# A minibinder against a DUF4304 protein

The surface that this binder covered was a patch of loops and strands on a DUF4304 domain-containing protein from Aeromicrobium fastidiosum. It offered mixed chemistry: a loop bearing serine, alanine and phenylalanine, a glutamine and an arginine on strands, and an aspartate in another loop.

The target sequence: MPPLEPCHGSVWTRRPMAGASMQDHYRELVNGHLSPALRQRGFKGSAGRYVLPSATTWSLLELQKSAFSDRYHVRFTANLLVVSRSTWHHSGTAPTIASLCPQPGAEDERASAQVRLGMLASVHDVDDWWTVDPATDVATVAASFLTALDRHGMPWMKHRAGVMDRAG

The starting design, a helical minibinder of 66 residues: MTFAEKNVKVFKDKVKEAEKELGGGDREELRRKIEEIMRLTLQDALGPDRPAVLKEAKKYFNEVMR

The two are predicted to dock like this:
């Protein structure tokens, strides 16, 4: 009966530096929960970049993890982007948040629109982010994110696409 | 408070934490740490805000390293 391993201190505790981390939980959240749910909603893509098919717009959702995240605490959001295909001059290449920033047409809502999901869902005009930490369950975080997407994100994307369709 | 203003505040707070953590030690290490914090801050910022956030971050960086 060698009980030493459960109670043995320094050698075994130093070894778990590479153990499960909130970064691993975030990967499970994205790959196991968000990607399948986004595909059920009509998005194409994976690994944090998703396209809602449209003949007249690029309608994109990009997940963003905070660069200040660590193994104990991960923060993330979604950046939503709708761009008129008729005004996007890089044919065959989808726009990204970075390629439109600072962008022509930021004031021209008939050509492009950009917003963070957390900004749409916020009641206090702040860009809320979702968090993965030891106290939270990834399925619960996913449900919260998808609720915001269903209530605010997808309606916003469809509205902006409609505005751009009428312009073009 | 705008997103750009929040990003600048976070930048300054993280720089102050780095200063305390290093305790007035290696200035080159502090410089490298601040540059990393600046880069991370810009990644979190909204794209349209990056020029303004960068300008303020550089201004504070220069003050710290004077």
């Amino acid at each position: 009966m060698p009980p030493l391993e459960p109670c043995h201190g320094s050698v075994w505790t130093r070894r778990p530096m590479a153990g499960a981390s909130m970064q691993d939980h975030y990967r499970e959240l994205v790959n196991g929960h968000l990607s399948p749910a986004l595909r059920q909603r009509g998005f194409k893509g994976s690994a944090g970049r998703y396209v809602l098919p449209s003949a007249t717009t690029w309608s994109l959702l990009e997940l963003q993890k905070s660069a200040f995240s660590d193994r104990y605490h991960v923060r993330f959001t979604a950046n939503l982007l709708v761009v008129s295909r008729s005004t996007w001059h890089h044919s065959g290449t989808a726009p990204t948040i970075a390629s439109l920033c600072p962008q022509p047409g930021a004031e021209d809502e008939r050509a492009s629109a950009q917003v963070r999901l957390g900004m749409l869902a916020s009641v206090h005009d702040v860009d809320d982010w979702w968090t993965v930490d030891p106290a939270t369950d990834v399925a619960t975080v996913a449900a919260s994110f998808l609720t915001a997407l269903d209530r605010h994100g997808m309606p916003w994307m469809k509205h902006r696409a409609g505005v751009m369709d009428r312009a073009g | 408070m705008t997103f750009a203003e929040k990003n600048v505040k976070v930048f300054k707070d993280k720089v102050k934490e780095a200063e305390k953590e290093l305790g007035g030690g290696d200035r080159e290490e502090l410089r490298r740490k601040i540059e990393e914090i600046m880069r991370l801050t810009l990644q979190d910022a909204l794209g349209p805000d990056r020029p303004a956030v960068l300008k303020e971050a550089k201004k504070y960086f220069n003050e710290v390293m004077r």

Nothing was measured at the bench; every structure and every effect on binding came from a model. A script made each mutant by changing the parent, the best binder up to that point.

## The second helix and its surroundings

We began with Asp44Tyr and Ala45Gln. The binder's Asp44, ending helix 2, had hydrogen-bonded to the target's Ser66 and Ala67 backbone, while the backbones of both old residues bonded to target Arg116. The mutant was predicted to bind more weakly. It could not be placed reliably, perhaps because tyrosine could not reproduce aspartate's short polar contacts.

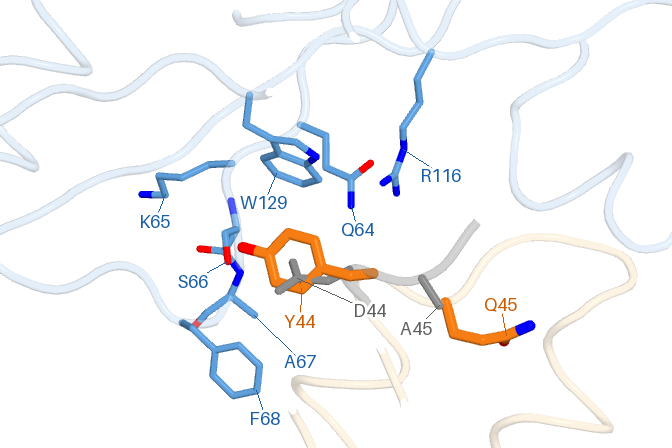
Asp44Tyr and Ala45Gln are overlaid on the parent's pose, with old side chains gray, new ones orange, and target residues including Ser66 and Arg116 blue. Each close-up shows one of several predicted models, with close polar atoms joined by dashes; the description keeps to bonds found in a majority of the models.

Lys14Ala, in helix 1, and Thr41Trp, in helix 2, replaced a lysine resting on target Phe68 and a threonine grazing it. The predicted effect was negative, and the binding position became uncertain. Either lost packing or added bulk could have been responsible.

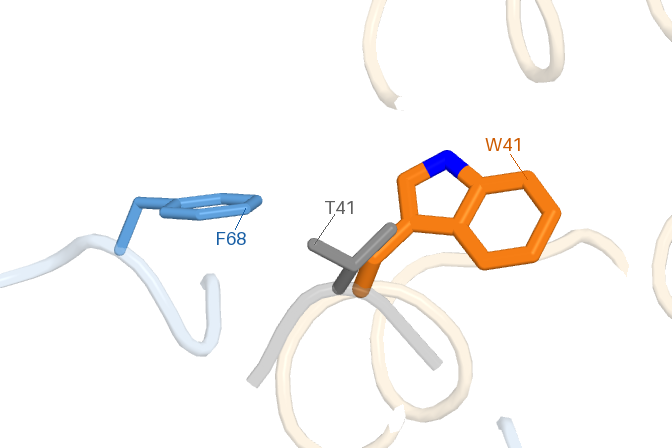
Thr41Trp is shown beside target Phe68.

Lys14Trp altered that same Phe68 contact, alongside Gln43Thr, where the binder's backbone had bonded to target Gln64. This pair came out behind in the prediction, without a settled placement. Threonine's branched side chain may have suited the helix poorly.

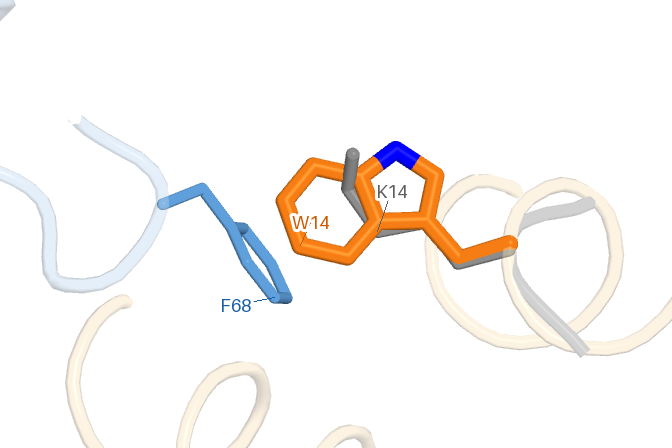
Lys14Trp is overlaid on the parent's pose near target Phe68.

Next came Leu40Val, Gln43His, Ala45Ser and Pro48Arg. The first three sites had contacted target Ala67, Gln64 and Arg116, respectively, and Pro48 in helix 3 had brushed Cys101 and Gln114. The set was expected to hurt binding. No dependable complex emerged to explain why.

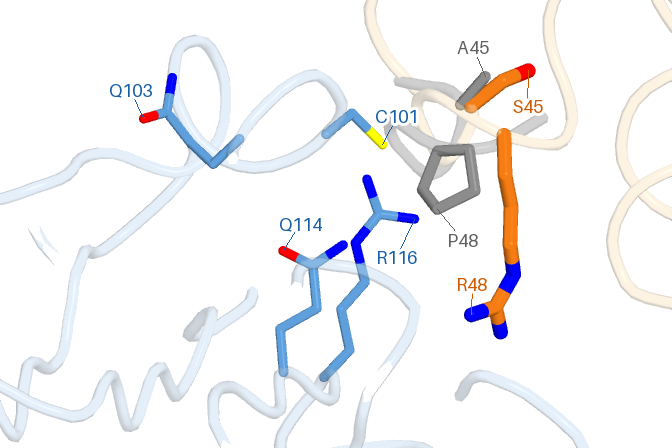
Pro48Arg and Ala45Ser appear with target Cys101, Gln114 and Arg116.

Lys6Phe, at a site skimming target Val126, accompanied Gln43Arg and Asp44Glu in the hydrogen-bonding stretch and Leu46Lys, at a loop residue lying against target Arg116. Together they were predicted to diminish binding. The arrangement was unresolved, though added positive charge near Arg116 was a plausible cost.

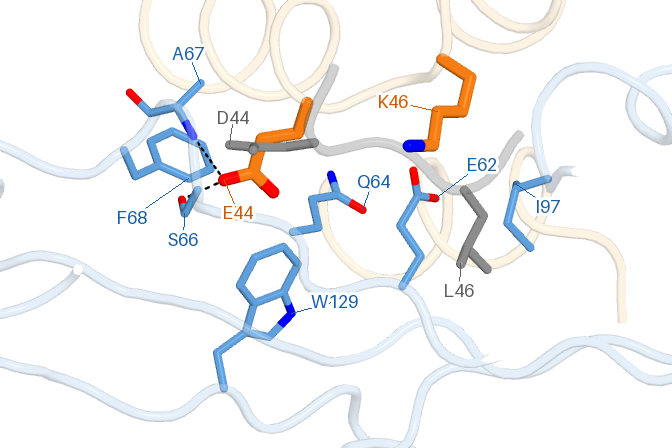
Asp44Glu and Leu46Lys appear with target Gln64, Ser66 and Trp129.

Leu40Phe and Asp44Glu enlarged two residues that had met the target's Ser66 and Ala67 loop. Weaker binding was predicted, with no clear docking position. Glutamate kept the charge, but its extra carbon may have misplaced the hydrogen bonds; the phenylalanine could also have contributed.

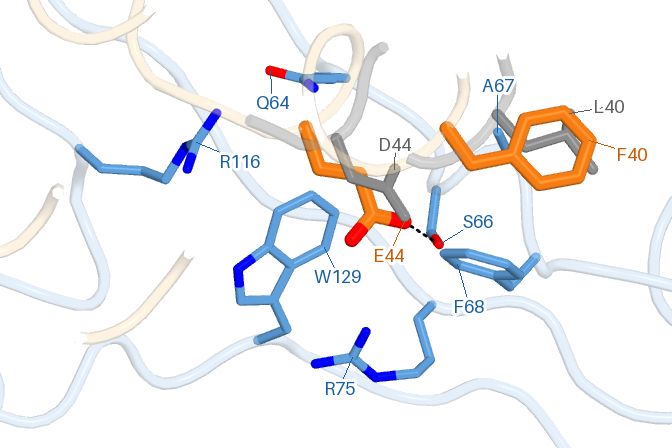
Asp44Glu and Leu40Phe are shown near target Ser66, Ala67 and Phe68.

## The helices facing the target's loops

Another mutant combined Phe3Asn, Ile34Ala, Leu40Tyr and Gln43Asp. Phe3, in helix 1, had leaned on target Asp127, Leu40 had touched Ala67, Gln43 had bonded to Gln64, and Ile34 had lacked a lasting contact. The combination was predicted to boost binding greatly and became the parent.

Asn3 now hydrogen-bonded to the backbone of target Asp125 and Asp127 and nestled against Val126 and Asp127. Tyr40 reached Phe68 as well as Ala67, Asp43 kept the backbone bond, and Ala34 stayed clear of the target. Elsewhere, binder Asp44 gained packing against target Trp129, and Leu46 against Met119 and Asp127. A small amide probably suited exposed loop backbone better than a phenyl ring, which lacks such hydrogen-bonding groups, but no single change could take the credit.

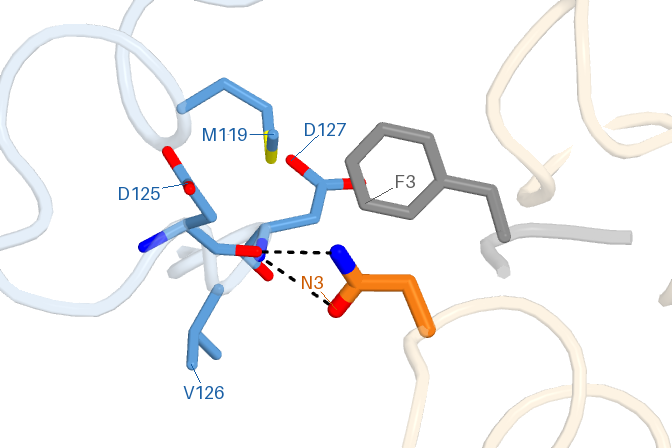
Phe3Asn is shown with target Asp125, Val126 and Asp127.

On this parent, Lys6Pro and Ile37Pro replaced residues that grazed target Val126 and pressed on Phe68, respectively. The predicted effect was strongly negative, leaving no trustworthy placement. Proline lacks the backbone hydrogen that helices rely on, so both helices may have suffered.

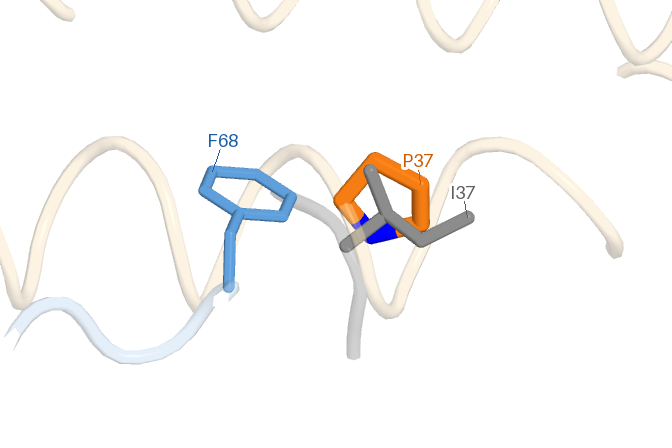
Ile37Pro appears beside target Phe68.

Thr41Ile, Asp43Ser, Leu46Phe and Arg50Glu arrived together. Thr41 had brushed target Phe68, Asp43 had bonded to Gln64, Leu46 had sat among Arg116, Met119 and Asp127, and Arg50 had lain near the similarly charged Arg116. The mutant fell far behind in the prediction and lost its defined position. Any relief of repulsion was apparently outweighed, possibly by crowding at position 46.

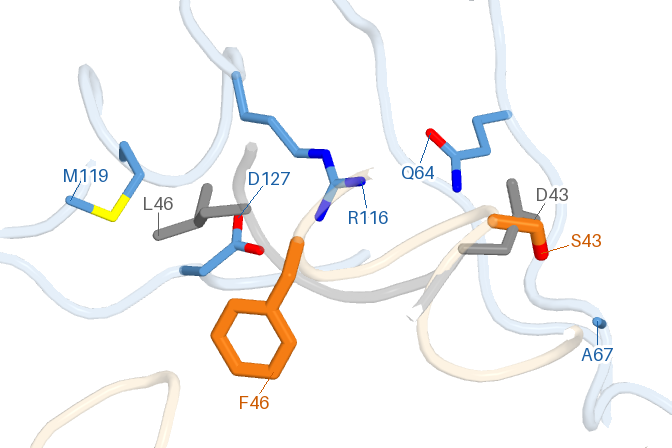
Leu46Phe and Asp43Ser are overlaid on the parent's pose near target Gln64, Arg116 and Met119.

Arg50Glu returned with Asp43Pro, Asp44Leu and Ala45Gln, across the stretch bonded to target Gln64, Ser66, Ala67 and Arg116. Much weaker binding was predicted, with no convincing complex. Proline could have distorted the helix, and leucine's side chain offered no hydrogen bonds.

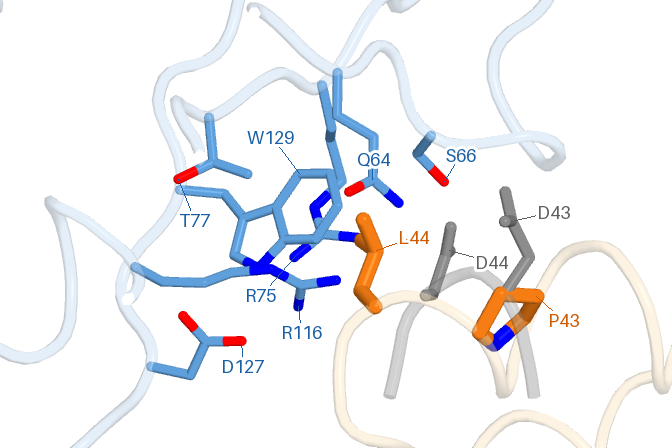
Asp44Leu and Asp43Pro are overlaid on the parent's pose near target Gln64, Ser66 and Trp129.

Asn3Tyr and Thr41Tyr put rings where the binder had bonded to the target's Asp125 and Asp127 backbone and lightly touched Phe68. They were expected to hurt considerably. The placement was uncertain, but losing asparagine's compact amide was a likely cost.

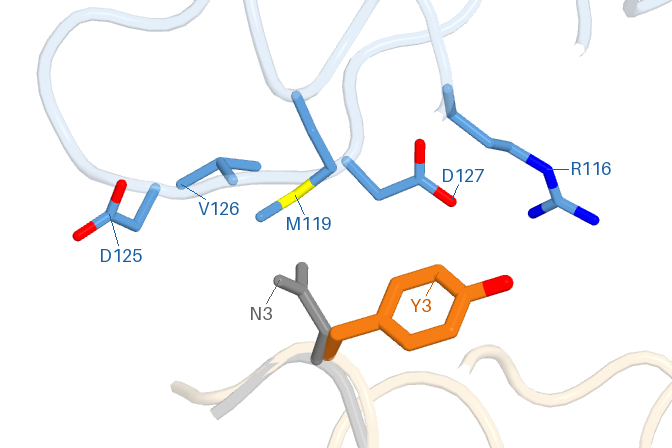
Asn3Tyr is overlaid on the parent's pose beside target Asp125, Val126 and Asp127.

## Around the turn into the third helix

Glu35Lys in helix 2 and Gly47Thr at the start of helix 3 changed residues with no persistent target contact. The mutant came out ahead in the prediction, and both changes were carried forward. Lys35 still had no partner, while Thr47 just reached target Pro102 and Gln114. Replacing flexible glycine may have steadied the turn, since such light contacts hardly explained the gain.

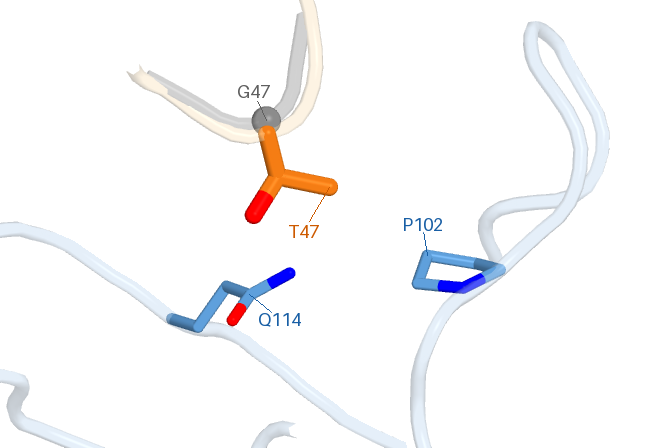
Gly47Thr is shown with target Pro102 and Gln114.

Lys14Arg, Tyr40Ser and Thr41Asp altered residues around target Phe68, while Leu46Phe replaced the leucine against Arg116, Met119 and Asp127. They were predicted to diminish binding sharply, and no reliable arrangement was found. Serine probably gave up tyrosine's packing, and phenylalanine may again have fitted poorly.

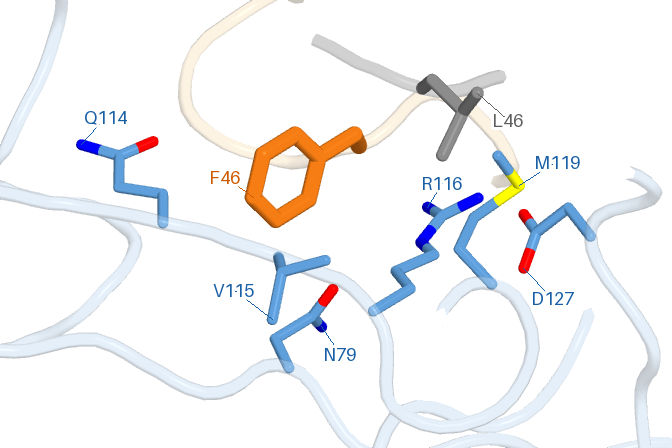
Leu46Phe appears among target Arg116, Met119 and Asp127.

Then came Tyr40Phe, Asp44Gly, Ala45Tyr and Pro51Phe. Tyr40 had covered target Ala67 and Phe68, Asp44 had engaged Ser66, Trp129 and Arg116, Ala45 had bonded to Arg116, and Pro51 had no regular partner. The prediction put this mutant far behind, its position unresolved. Glycine could have both removed contacts and loosened the helix.

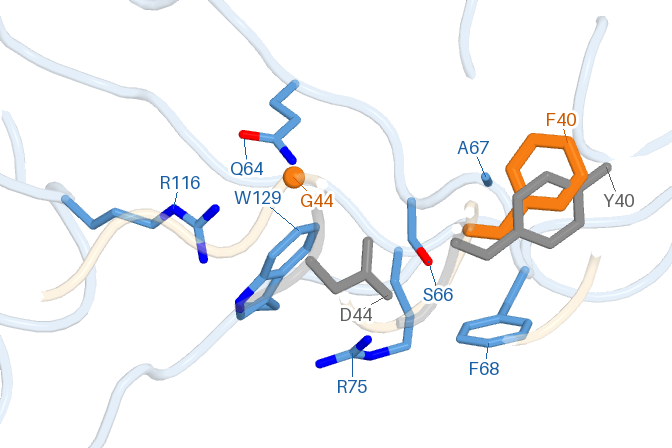
Asp44Gly and Tyr40Phe are overlaid on the parent's pose near target Ser66, Phe68 and Trp129.

Asp44Lys reversed the charge beside target Ser66 and Trp129, and Pro51Val replaced the noncontacting proline. This mutant was predicted to bind far more weakly and could not be docked with confidence. Target Arg75 and Arg116 may have repelled the lysine.

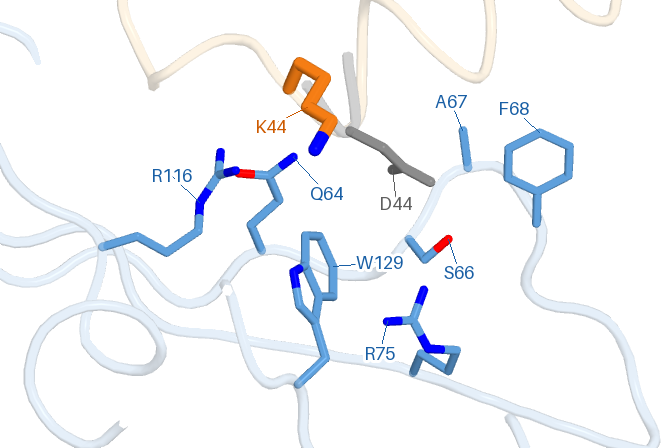
Asp44Lys appears with target Ser66, Arg75, Arg116 and Trp129.

## The outer surface and the central contacts

Glu17Lys and Glu29Lys reversed charges in helices 1 and 2, at sites lacking steady target contact. The predicted effect was positive, making this the parent. Neither lysine engaged the target, but binder Asp44 gained a salt bridge to target Arg75. Altered overall charge may have shifted the fit, though the contacts did not reveal how.

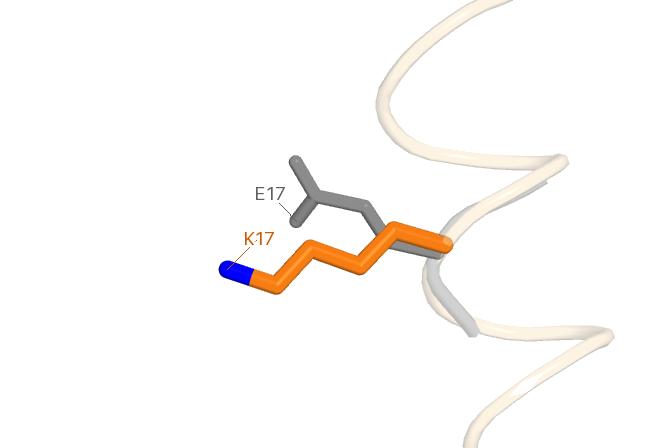
Glu17Lys is shown with no target residue near enough to draw.

Lys14Arg and Tyr40Phe changed two partners of target Phe68, while Ala45Ser and Leu46Glu changed the loop lying on Arg116. The set was expected to hurt binding greatly. Arg14 and Phe40 preserved their packing, but Ser45 lost the backbone bond to Arg116. Glu46 still touched Arg116, yet left Met119 and brought negative charge close to Asp127.

Elsewhere, binder Asp43 and Thr47 lost hydrogen bonds that the parent had made to target Arg116 and Gln114, respectively. Asp44 lost Trp129, although it recovered an earlier bond to the Ala67 backbone. Putting an acid in leucine's place plausibly unsettled this whole stretch, but that change was never tested alone.

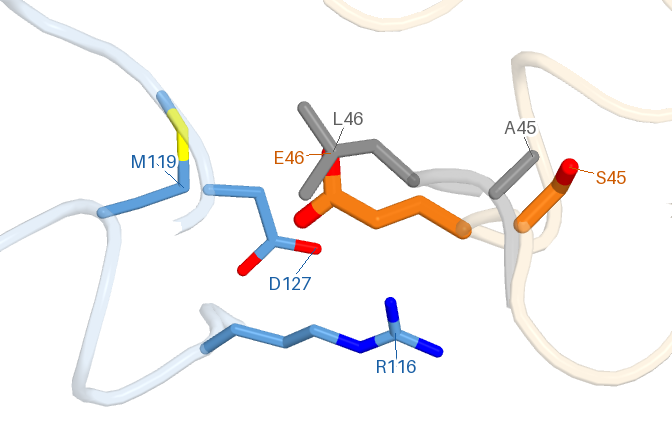
Leu46Glu and Ala45Ser appear with target Arg116, Met119 and Asp127.

Ile37Phe enlarged a residue against target Phe68, and Asp44Ile replaced the partner of Ser66, Arg75, Arg116 and Trp129. The predicted effect was heavily negative, with no credible placement. Isoleucine's inability to form the salt bridge or side-chain hydrogen bond probably contributed.

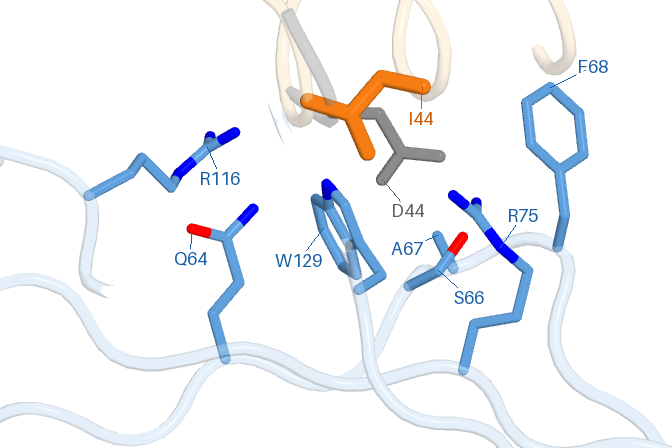
Asp44Ile is overlaid on the parent's pose near target Ser66, Arg75 and Trp129.

## The whole interface

The best design carried Phe3Asn, Glu17Lys, Glu29Lys, Ile34Ala, Glu35Lys, Leu40Tyr, Gln43Asp and Gly47Thr. It was predicted to bind far more tightly than the start, with a confidently modelled interface.

Its sequence: MTNAEKNVKVFKDKVKKAEKELGGGDREKLRRKAKEIMRYTLDDALTPDRPAVLKEAKKYFNEVMR

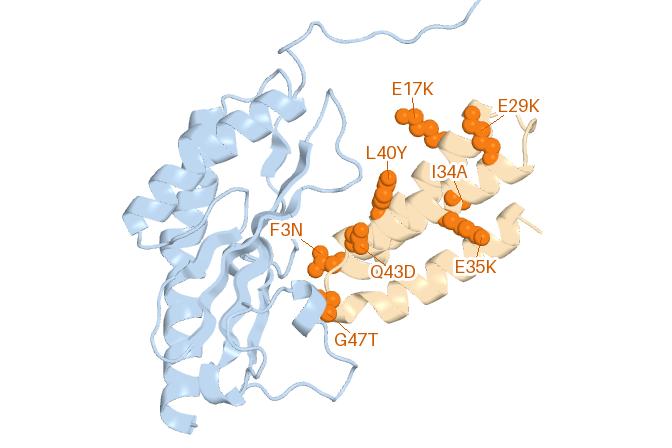
The final complex shows the target in pale blue and the binder in pale orange, with side chains that differ from the start as orange spheres.

The predictions favored a short acidic side chain at binder position 44, meeting target Ser66, Arg75 and Trp129, with the backbone of positions 43 to 45 bonding to Gln64 and Arg116. Beside that polar center, they favored a medium-sized aliphatic residue, Leu46, against target Arg116, Met119 and Asp127. Binder Lys14, Ile37 and Tyr40 supplied nonpolar surface around target Phe68. Small polar residues served the edges: Asn3 at the backbone of target Asp125 and Asp127, and Thr47 at Cys101 and Gln114.

The predictions disfavored every mutant that replaced binder Lys14, Thr41, Asp44, Ala45 or Leu46, or put proline into the first two helices. Because changes always came in groups, these were preferences among combinations. The favored ones left Asp44, Ala45 and Leu46 intact while adding contacts around them or swapping glutamate for lysine away from the interface.